The target is an alpha/beta hydrolase fold domain-containing protein from bacteria.

Target sequence: MASKEFHAMQEAMAARPVPPPPADIAEQRSRIDEAMAQMPLAEGTVAEPFVRGGVPGIECRPVDVADNAPIVLYFHGGGFRIASALAYRSYGSHLAAVLSARVLLVEYRLAPEHKFPKAVDDCFVVWESLLAEGIDTGRIVIAGDSAGGGLAASVTMHALADGVLPAGVICCSPWVDLTITADTYDTNAESDKLFSRTSAEEAAPAYLGGADPMNPIASPLFGDWDGAPPLLILVGDAEVLLDDSRKLADVAKAAGVDVTLSIYPEMPHIWTMSYPAFPEAVEGVTEMAEFVARVTA

Starting minibinder sequence: MKDSLMEDVAEFFEKIENNPDMTYSEVKKEFLELSKKAVKVIEEDEDDENRAFAYFVLFILLYFLLFGFDWYRFRRRRRRRRRRRR

Structure prediction before any mutation:
Amino acid sequence: MASKEFHAMQEAMAARPVPPPPADIAEQRSRIDEAMAQMPLAEGTVAEPFVRGGVPGIECRPVDVADNAPIVLYFHGGGFRIASALAYRSYGSHLAAVLSARVLLVEYRLAPEHKFPKAVDDCFVVWESLLAEGIDTGRIVIAGDSAGGGLAASVTMHALADGVLPAGVICCSPWVDLTITADTYDTNAESDKLFSRTSAEEAAPAYLGGADPMNPIASPLFGDWDGAPPLLILVGDAEVLLDDSRKLADVAKAAGVDVTLSIYPEMPHIWTMSYPAFPEAVEGVTEMAEFVARVTA
Amino acid sequence: MKDSLMEDVAEFFEKIENNPDMTYSEVKKEFLELSKKAVKVIEEDEDDENRAFAYFVLFILLYFLLFGFDWYRFRRRRRRRRRRRR
């Protein structure tokens, strides 16, 4: 049963009037960036732009971060179509503080302007840039939420094919099956206030641009997970994407991967991004911190 | 001050409820003003409960601005039309 703090937040948001809808995707993106950029950075952290292999991003880190600290290569959510490294700056700084890590938020190209595989390619270029610098892959964790959780899995499939692996992978509420065929799209339709079959059916074609949704880089659920690094999957049981997580855990386990699937009762899509507003967000980020410490030890 | 911030949150939502024709720019202006107050509490108030409440306020406002209009565009209009036809 979820915390009183979570229920209070859920109640506070229920049945409230909403702002006028955006006119187009450009306005939607600017609203998201402006609103999320208001969130404060974690105390004692900095957020600085980077360009790696020609791909821009933002690095969040504690001011006193250790030279050998973990590096978290992070891919933001937003259905491949919205959000940004700027929008995730505050969350990235909180992850950096809690994990005692350098968190690299990748500004990957967005759909529909840049279709599959452009977002994956950008994310993979940043991964390759870390290798080119001689960074010990035992320090690198690849992570993401929602569509970015899918990108984390997709980049891992590329890395696995190359035989050079990160220390671990974290998928928060991941979207890994763009066929949109999971039962939980229907059974959790009422409980999920943030994502739906309808939103998935809008986003997936915009991203795929005619590519086969069964392509294992587009939908990493269909990839070969044999030899993949330790995998942490966080998902709320209220999500339409619950079965994306369950199925990912199943295929990875069947391949012999060290998988931890943590299903949080009542939690909505990407709830850890509300850190530290309620206990379940704190618990999720704490579990991420424990995983990073374990796999980079 | 927790009580002052609670009153400001209530006033924010009351203004929006009573003015359904507000533009996004007008709503954003109110949001930014309230957000600044909450950030100030986070940065300056030494009481852990006051800071936790200020984070709570920021996330309510953030969810309202981001998921409220996605929720509105996607769920409320379509659910309202389906319910009326049943």

Every structure and outcome described here was computed, so the verdicts reflect predicted interface quality and not affinities measured in an experiment.

## Variant 1: positions 28 and 35

The first variant made two replacements in the binder's second helix, K28→Y/S35→T. K28 had formed a salt bridge with target E34, while S35 had no consistent partner. The pair outperformed the starting sequence in silico and became the working design.

Y28 lay against target R31 and E34, hydrogen bonding to E34 and to the backbone of R31 and A35, whereas T35 only grazed target Q38. The binder also moved, bringing its Y24 onto target P21 and P22. A broad ring may suit this helical surface better than a flexible lysine, but neither replacement was tested alone.

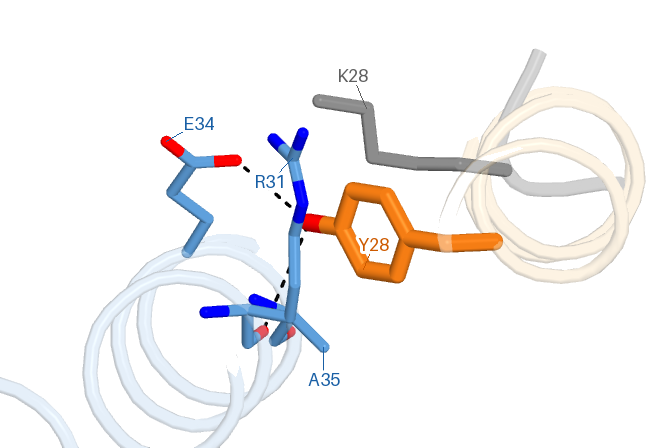
K28→Y beside target R31, E34 and A35, with the old side chain in gray, the new one in orange and target residues in blue. Here and below, any dashes link polar atoms that lie close in one sampled model; the discussion ignores those that don't recur across predictions.

## Variant 2: positions 13 and 24

Next came F13→K/Y24→F. In the binder's first helix, F13 had rested on target R16 and P17. In the second, Y24 had spanned target P20, P21, P22, E27 and R31.

The modelled interaction got far weaker, and the working design was kept. No reliable placement of the binder emerged, leaving no new contacts to interpret. Lysine may be a poor substitute for a ring next to proline, and the hydroxyl of Y24 may matter, but this variant could not separate those explanations.

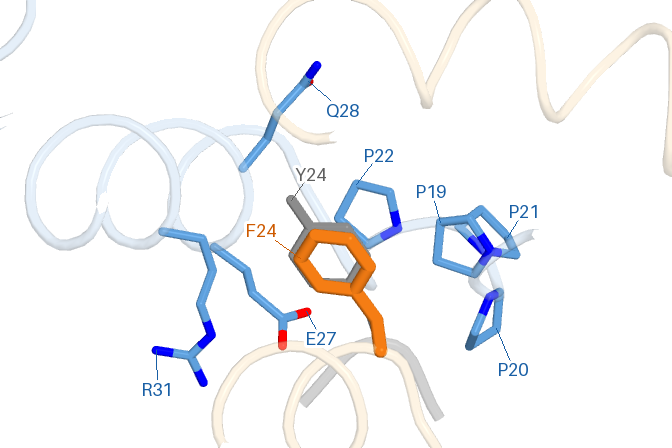
Y24→F with target P19 through P22, E27, Q28 and R31.

## Variant 3: positions 17 and 28

E17→D/Y28→F shortened a binder acid that touched target P17 and removed the hydroxyl from the tyrosine beside target R31, E34 and A35. In silico, the variant performed about as well as the working design, and it was not adopted.

D17 still reached target P17. F28 lay against the same target residues as the tyrosine, without its hydrogen bonds. Unless the two replacements offset each other, the ring probably mattered more than the hydroxyl at position 28.

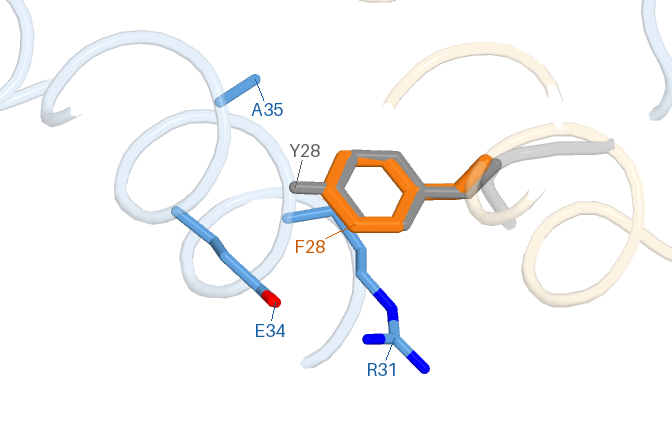
Y28→F with target R31, E34 and A35.

## Variant 4: position 56

F56→Q put a polar side chain into the binder's third helix, where phenylalanine had leaned on target A8 and M9. The modelled interaction got stronger, and Q56 joined the working design.

The glutamine contacted a different patch, target A277 and F278, and hydrogen bonded to the A277 backbone. Nearby, binder Y55 reached target A277, and binder I60 traded target A12 for M9 and M13. An amide can satisfy an exposed loop backbone as a phenyl ring cannot, though removing the ring may also have let its neighbours settle.

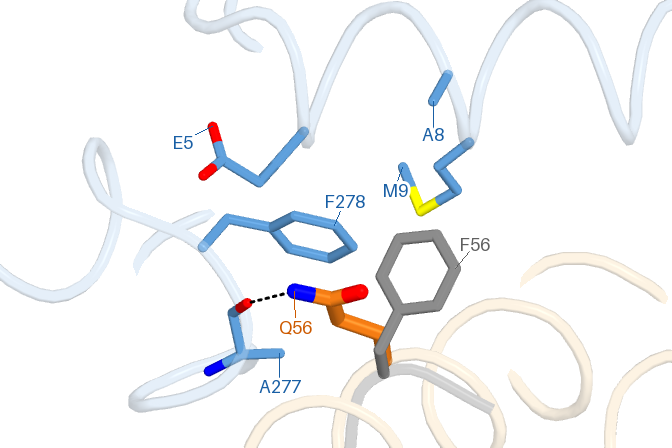
F56→Q with target E5, A8, M9, A277 and F278.

## Variant 5: positions 24 and 67

Y24→I/F67→W altered two of the binder's aromatic residues. Y24 had covered target P20 through P22 along with E27 and R31, and F67, in the third helix, had touched target I270. This combination underperformed in silico and was dropped.

The binder sat differently, with I24 retaining only target P20 and R31, and W67 meeting target K193 instead of I270. A short, branched side chain probably covers a run of prolines less well than a flat ring, and tryptophan may have been too large for its site. Either could account for the decline.

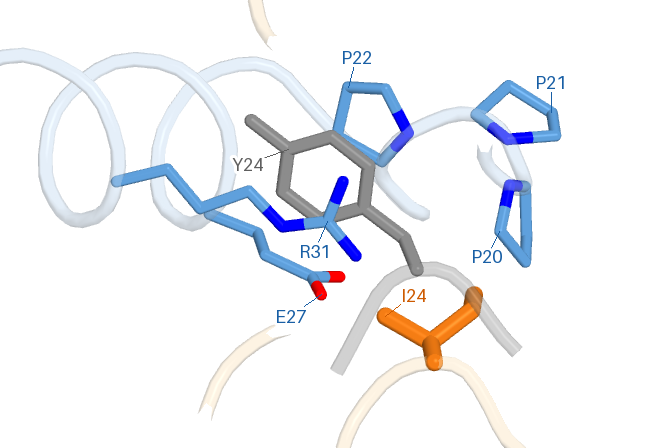
Y24→I with target P20, P21, P22, E27 and R31.

## Variant 6: position 62

The single replacement L62→E introduced a charge into the binder's third helix, at a leucine that had contacted target M39. The variant underperformed the working design by a wide margin in silico and was discarded.

The prediction could not settle on a bound arrangement. Across earlier models, binder L62 had faced the nonpolar target residues A35, M36 and M39. A carboxylate there would probably have to shed its water without gaining a compensating partner.

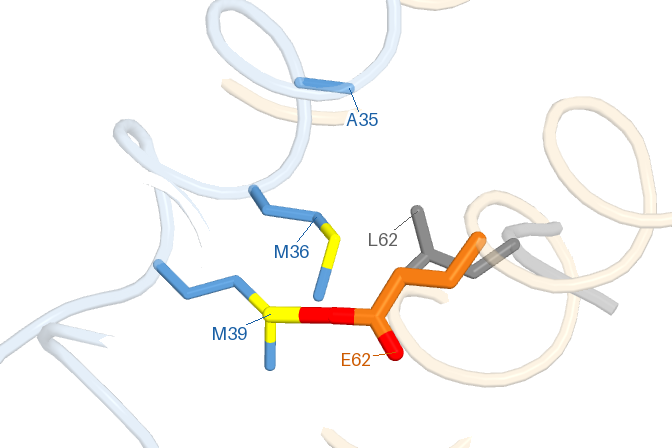
L62→E with target A35, M36 and M39.

## Variant 7: position 59

F59→A cut a large side chain in the binder's third helix down to a methyl group. The phenylalanine had touched target M39, M273, S274 and A277. The result was a stronger modelled interaction, and A59 was carried forward.

Alanine kept only the contact with target S274. Elsewhere, binder L62 regained target M36, binder K36 reached target Q38, and binder Y28 hydrogen bonded to the backbone of target R31. The ring may have been propping the surfaces apart, which would explain why a residue with extensive contacts could still be a liability.

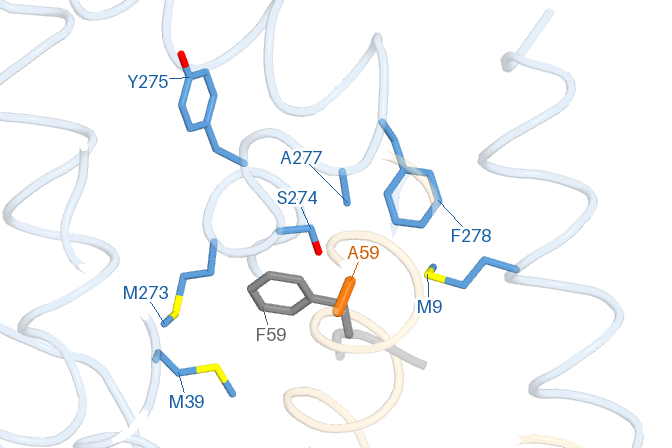
F59→A with target M9, M39, M273, S274, Y275, A277 and F278.

## Variant 8: position 77

R77→A removed an arginine from the binder's basic C-terminal stretch, where it had only brushed target A189 and S196. The modelled interaction was essentially unchanged, so the working design kept R77.

A77 had no lasting contact with the target, and a few contacts came and went elsewhere along the third helix. The arginine apparently contributed little from this peripheral site.

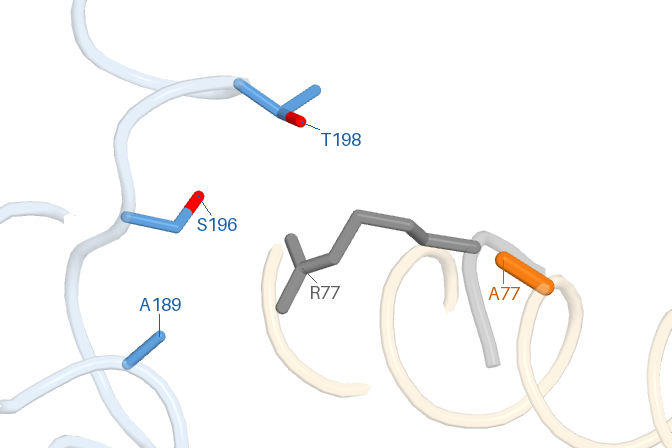
R77→A with target A189, S196 and T198.

## Variant 9: position 68

G68→Q added a side chain in the binder's third helix, where glycine had made only glancing contact with target P19. The variant came out level with the working design in silico and was set aside.

Q68 reached target P21, while binder L32 and L66 picked up target E34 and M36, respectively. There seemed to be room beside the proline-rich loop, but filling it with a flexible polar group brought no clear benefit.

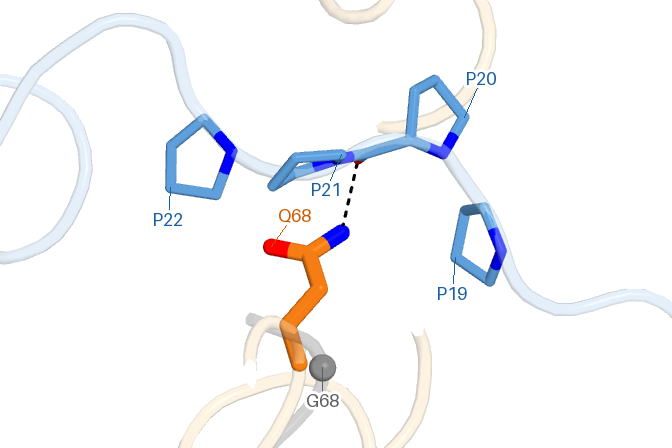
G68→Q with target P19, P20, P21 and P22.

## Variant 10: position 32

In the binder's second helix, L32→M exchanged a branched side chain that touched target A35 for a longer, unbranched one. This neither strengthened nor weakened the modelled interaction appreciably, and L32 stayed.

M32 spread across target E34, A35 and Q38, and binder E17 formed a salt bridge with target R16. Those additions may have been too exposed to water to count for much.

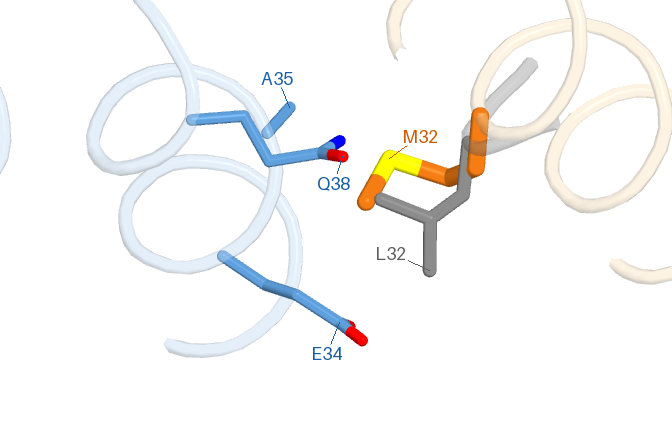
L32→M with target E34, A35 and Q38.

## Variant 11: positions 39 and 70

V39→T/D70→E made a conservative change in each of two binder helices. V39 had skimmed target Q38 and P40, while D70 had touched target L194 and hydrogen bonded to target S199. Together the replacements outperformed the working design in silico, and both were retained.

T39 rested on target P40 and hydrogen bonded to the backbone of target Q38. E70 kept the same partners as the aspartate. Binder S25 gained a hydrogen bond to target E27 and binder F31 reached target P19, while binder Y28 and Q56 lost their bonds to the target backbone.

Threonine offers a hydroxyl on a valine-sized frame, which plausibly suits the end of a target helix. The longer reach of E70 could also have helped, so the credit remained shared.

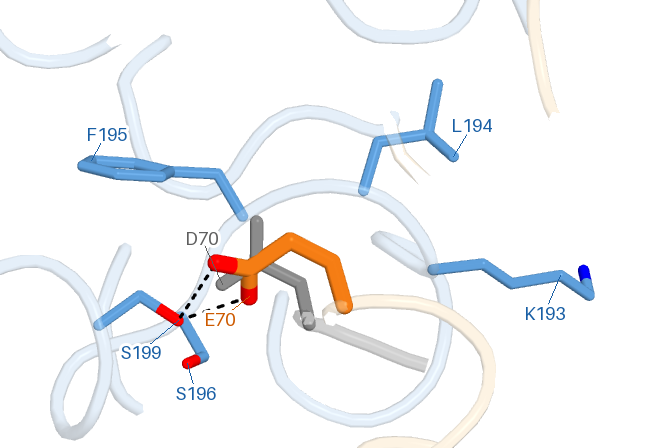
D70→E with target K193, L194, F195, S196 and S199.

## Variant 12: positions 55 and 66

Y55→W/L66→F enlarged two side chains in the binder's third helix. Y55 had hydrogen bonded to target H94 and leaned on target P276, and L66 had nestled against target I32, M36 and M273. The modelled interaction got weaker, and neither replacement was kept.

W55 touched target P40, H94, P276 and A277 but did not preserve the hydrogen bond. F66 held on to target I32 and M36 and lost M273. The missing bond, a poorer fit among the methionines, or both may have been responsible.

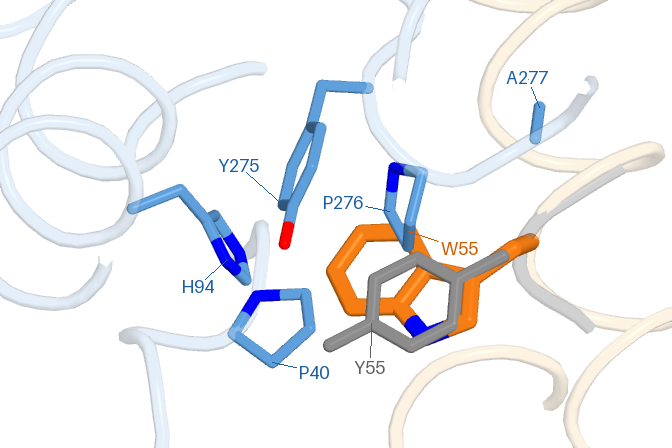
Y55→W with target P40, H94, Y275, P276 and A277.

## Variant 13: position 55

Y55→L, made alone, substituted an aliphatic side chain for the binder tyrosine that engaged target H94 and P276. It underperformed in silico, leaving Y55 in the working design.

L55 still touched target P276 but no longer reached H94, and binder Q56 lost contact with target A277. Both tryptophan and leucine had now forfeited the bond to the histidine in variants predicted to be weaker. That suggested this site needs tyrosine's well-placed hydroxyl more than general hydrophobic bulk.

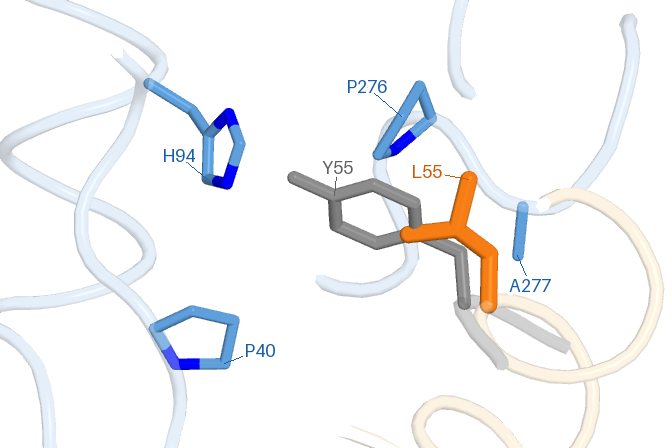
Y55→L with target P40, H94, P276 and A277.

## Variant 14: position 71

W71→L reduced a bulky residue in the binder's third helix that had touched target M13, V18 and K193. The modelled interaction got stronger, and the variant became the working design.

L71 fitted between target V18 and L194. Farther away, binder S25 added contacts with target E27 and R31, and binder Y28 reached target I32, although binder R75 lost a hydrogen bond to the backbone of target A14. Leucine probably matched its aliphatic neighbours better and may have let the binder seat more closely.

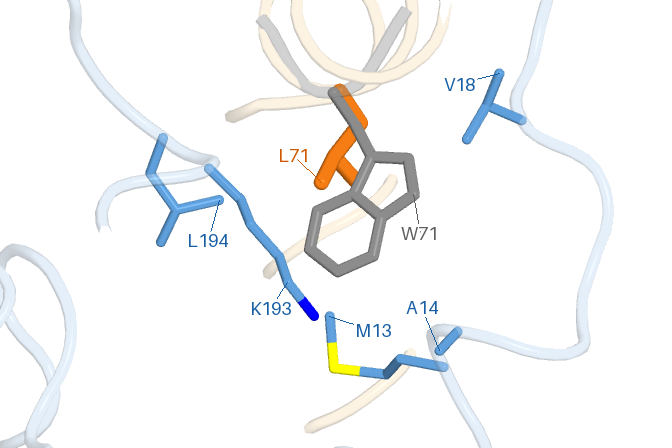
W71→L with target M13, A14, V18, K193 and L194.

## Variant 15: positions 24 and 64

Y24→F/F64→W kept both binder positions aromatic. Y24 had contacted target P21, P22, E27, Q28 and R31, and F64, in the third helix, had contacted target M13, V18 and P19. The modelled interaction became much weaker, and the variant was not taken further.

W64 preserved the phenylalanine's contacts and added a hydrogen bond to the backbone of target P17. F24 touched only target P20 and R31, and neighbouring binder S25 lost its hydrogen bonds to target E27 and its packing against target R31.

Y24→F had also appeared in variant 2, with a similarly large decline, which cast suspicion on the loss of the hydroxyl. It was never made alone, however, and the contacts showed no hydrogen bond from Y24 to explain such an effect.

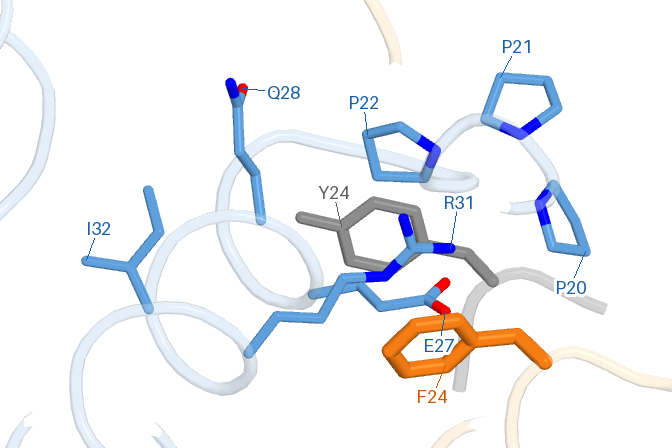
Y24→F with target P20, P21, P22, E27, Q28, R31 and I32.

## The resulting design

The best design overall was variant 14, carrying K28→Y/S35→T/V39→T/F56→Q/F59→A/D70→E/W71→L. It far outperformed the starting sequence in silico, and its interface was predicted with confidence.

Final sequence: MKDSLMEDVAEFFEKIENNPDMTYSEVYKEFLELTKKATKVIEEDEDDENRAFAYQVLAILLYFLLFGFELYRFRRRRRRRRRRRR

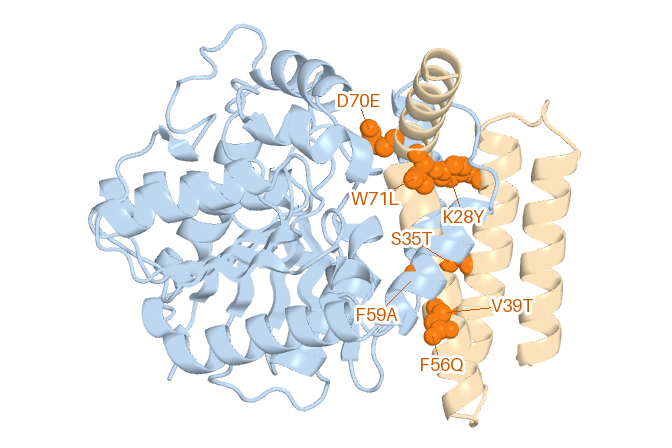
The whole final complex, with the target in pale blue, the binder in pale orange and side chains that differ from the start as orange spheres.

## What the predictions favored

The predictions favored a hydrophobic centre built on the binder's third helix, where I60, L62, Y63, F64, L65, L66 and F67 covered a methionine-rich target surface including M9, M13, M36 and M273. Only some of these positions were probed, but a charge at 62 was strongly disfavored. Smaller residues did better at two sites: alanine at binder 59, and leucine at binder 71 between target V18 and L194. Glutamine beat phenylalanine at 56, although neither Q56 nor A59 kept a steady target contact in the final model, which pointed to relief of crowding.

Around that centre, the predictions favored tyrosine at binder 55 for target H94, and tyrosine at binder 24 against target P21, P22 and R31. The evidence for Y24 came only from paired replacements, as did the support for a ring at 28 and for T35, T39 and E70. In the final model, binder T39 hydrogen bonded to the backbone of target Q38, and binder E70 to target S199. Binder positions 17, 32, 68 and 77 tolerated the replacements tried, without benefit.

The changes to avoid were charging the hydrophobic centre, giving up the tyrosine at 24 or 55, and adding bulk merely to touch more of the target. Every variant that introduced tryptophan, at 55, 64 or 67, had a weaker modelled interaction, though each also carried a second replacement.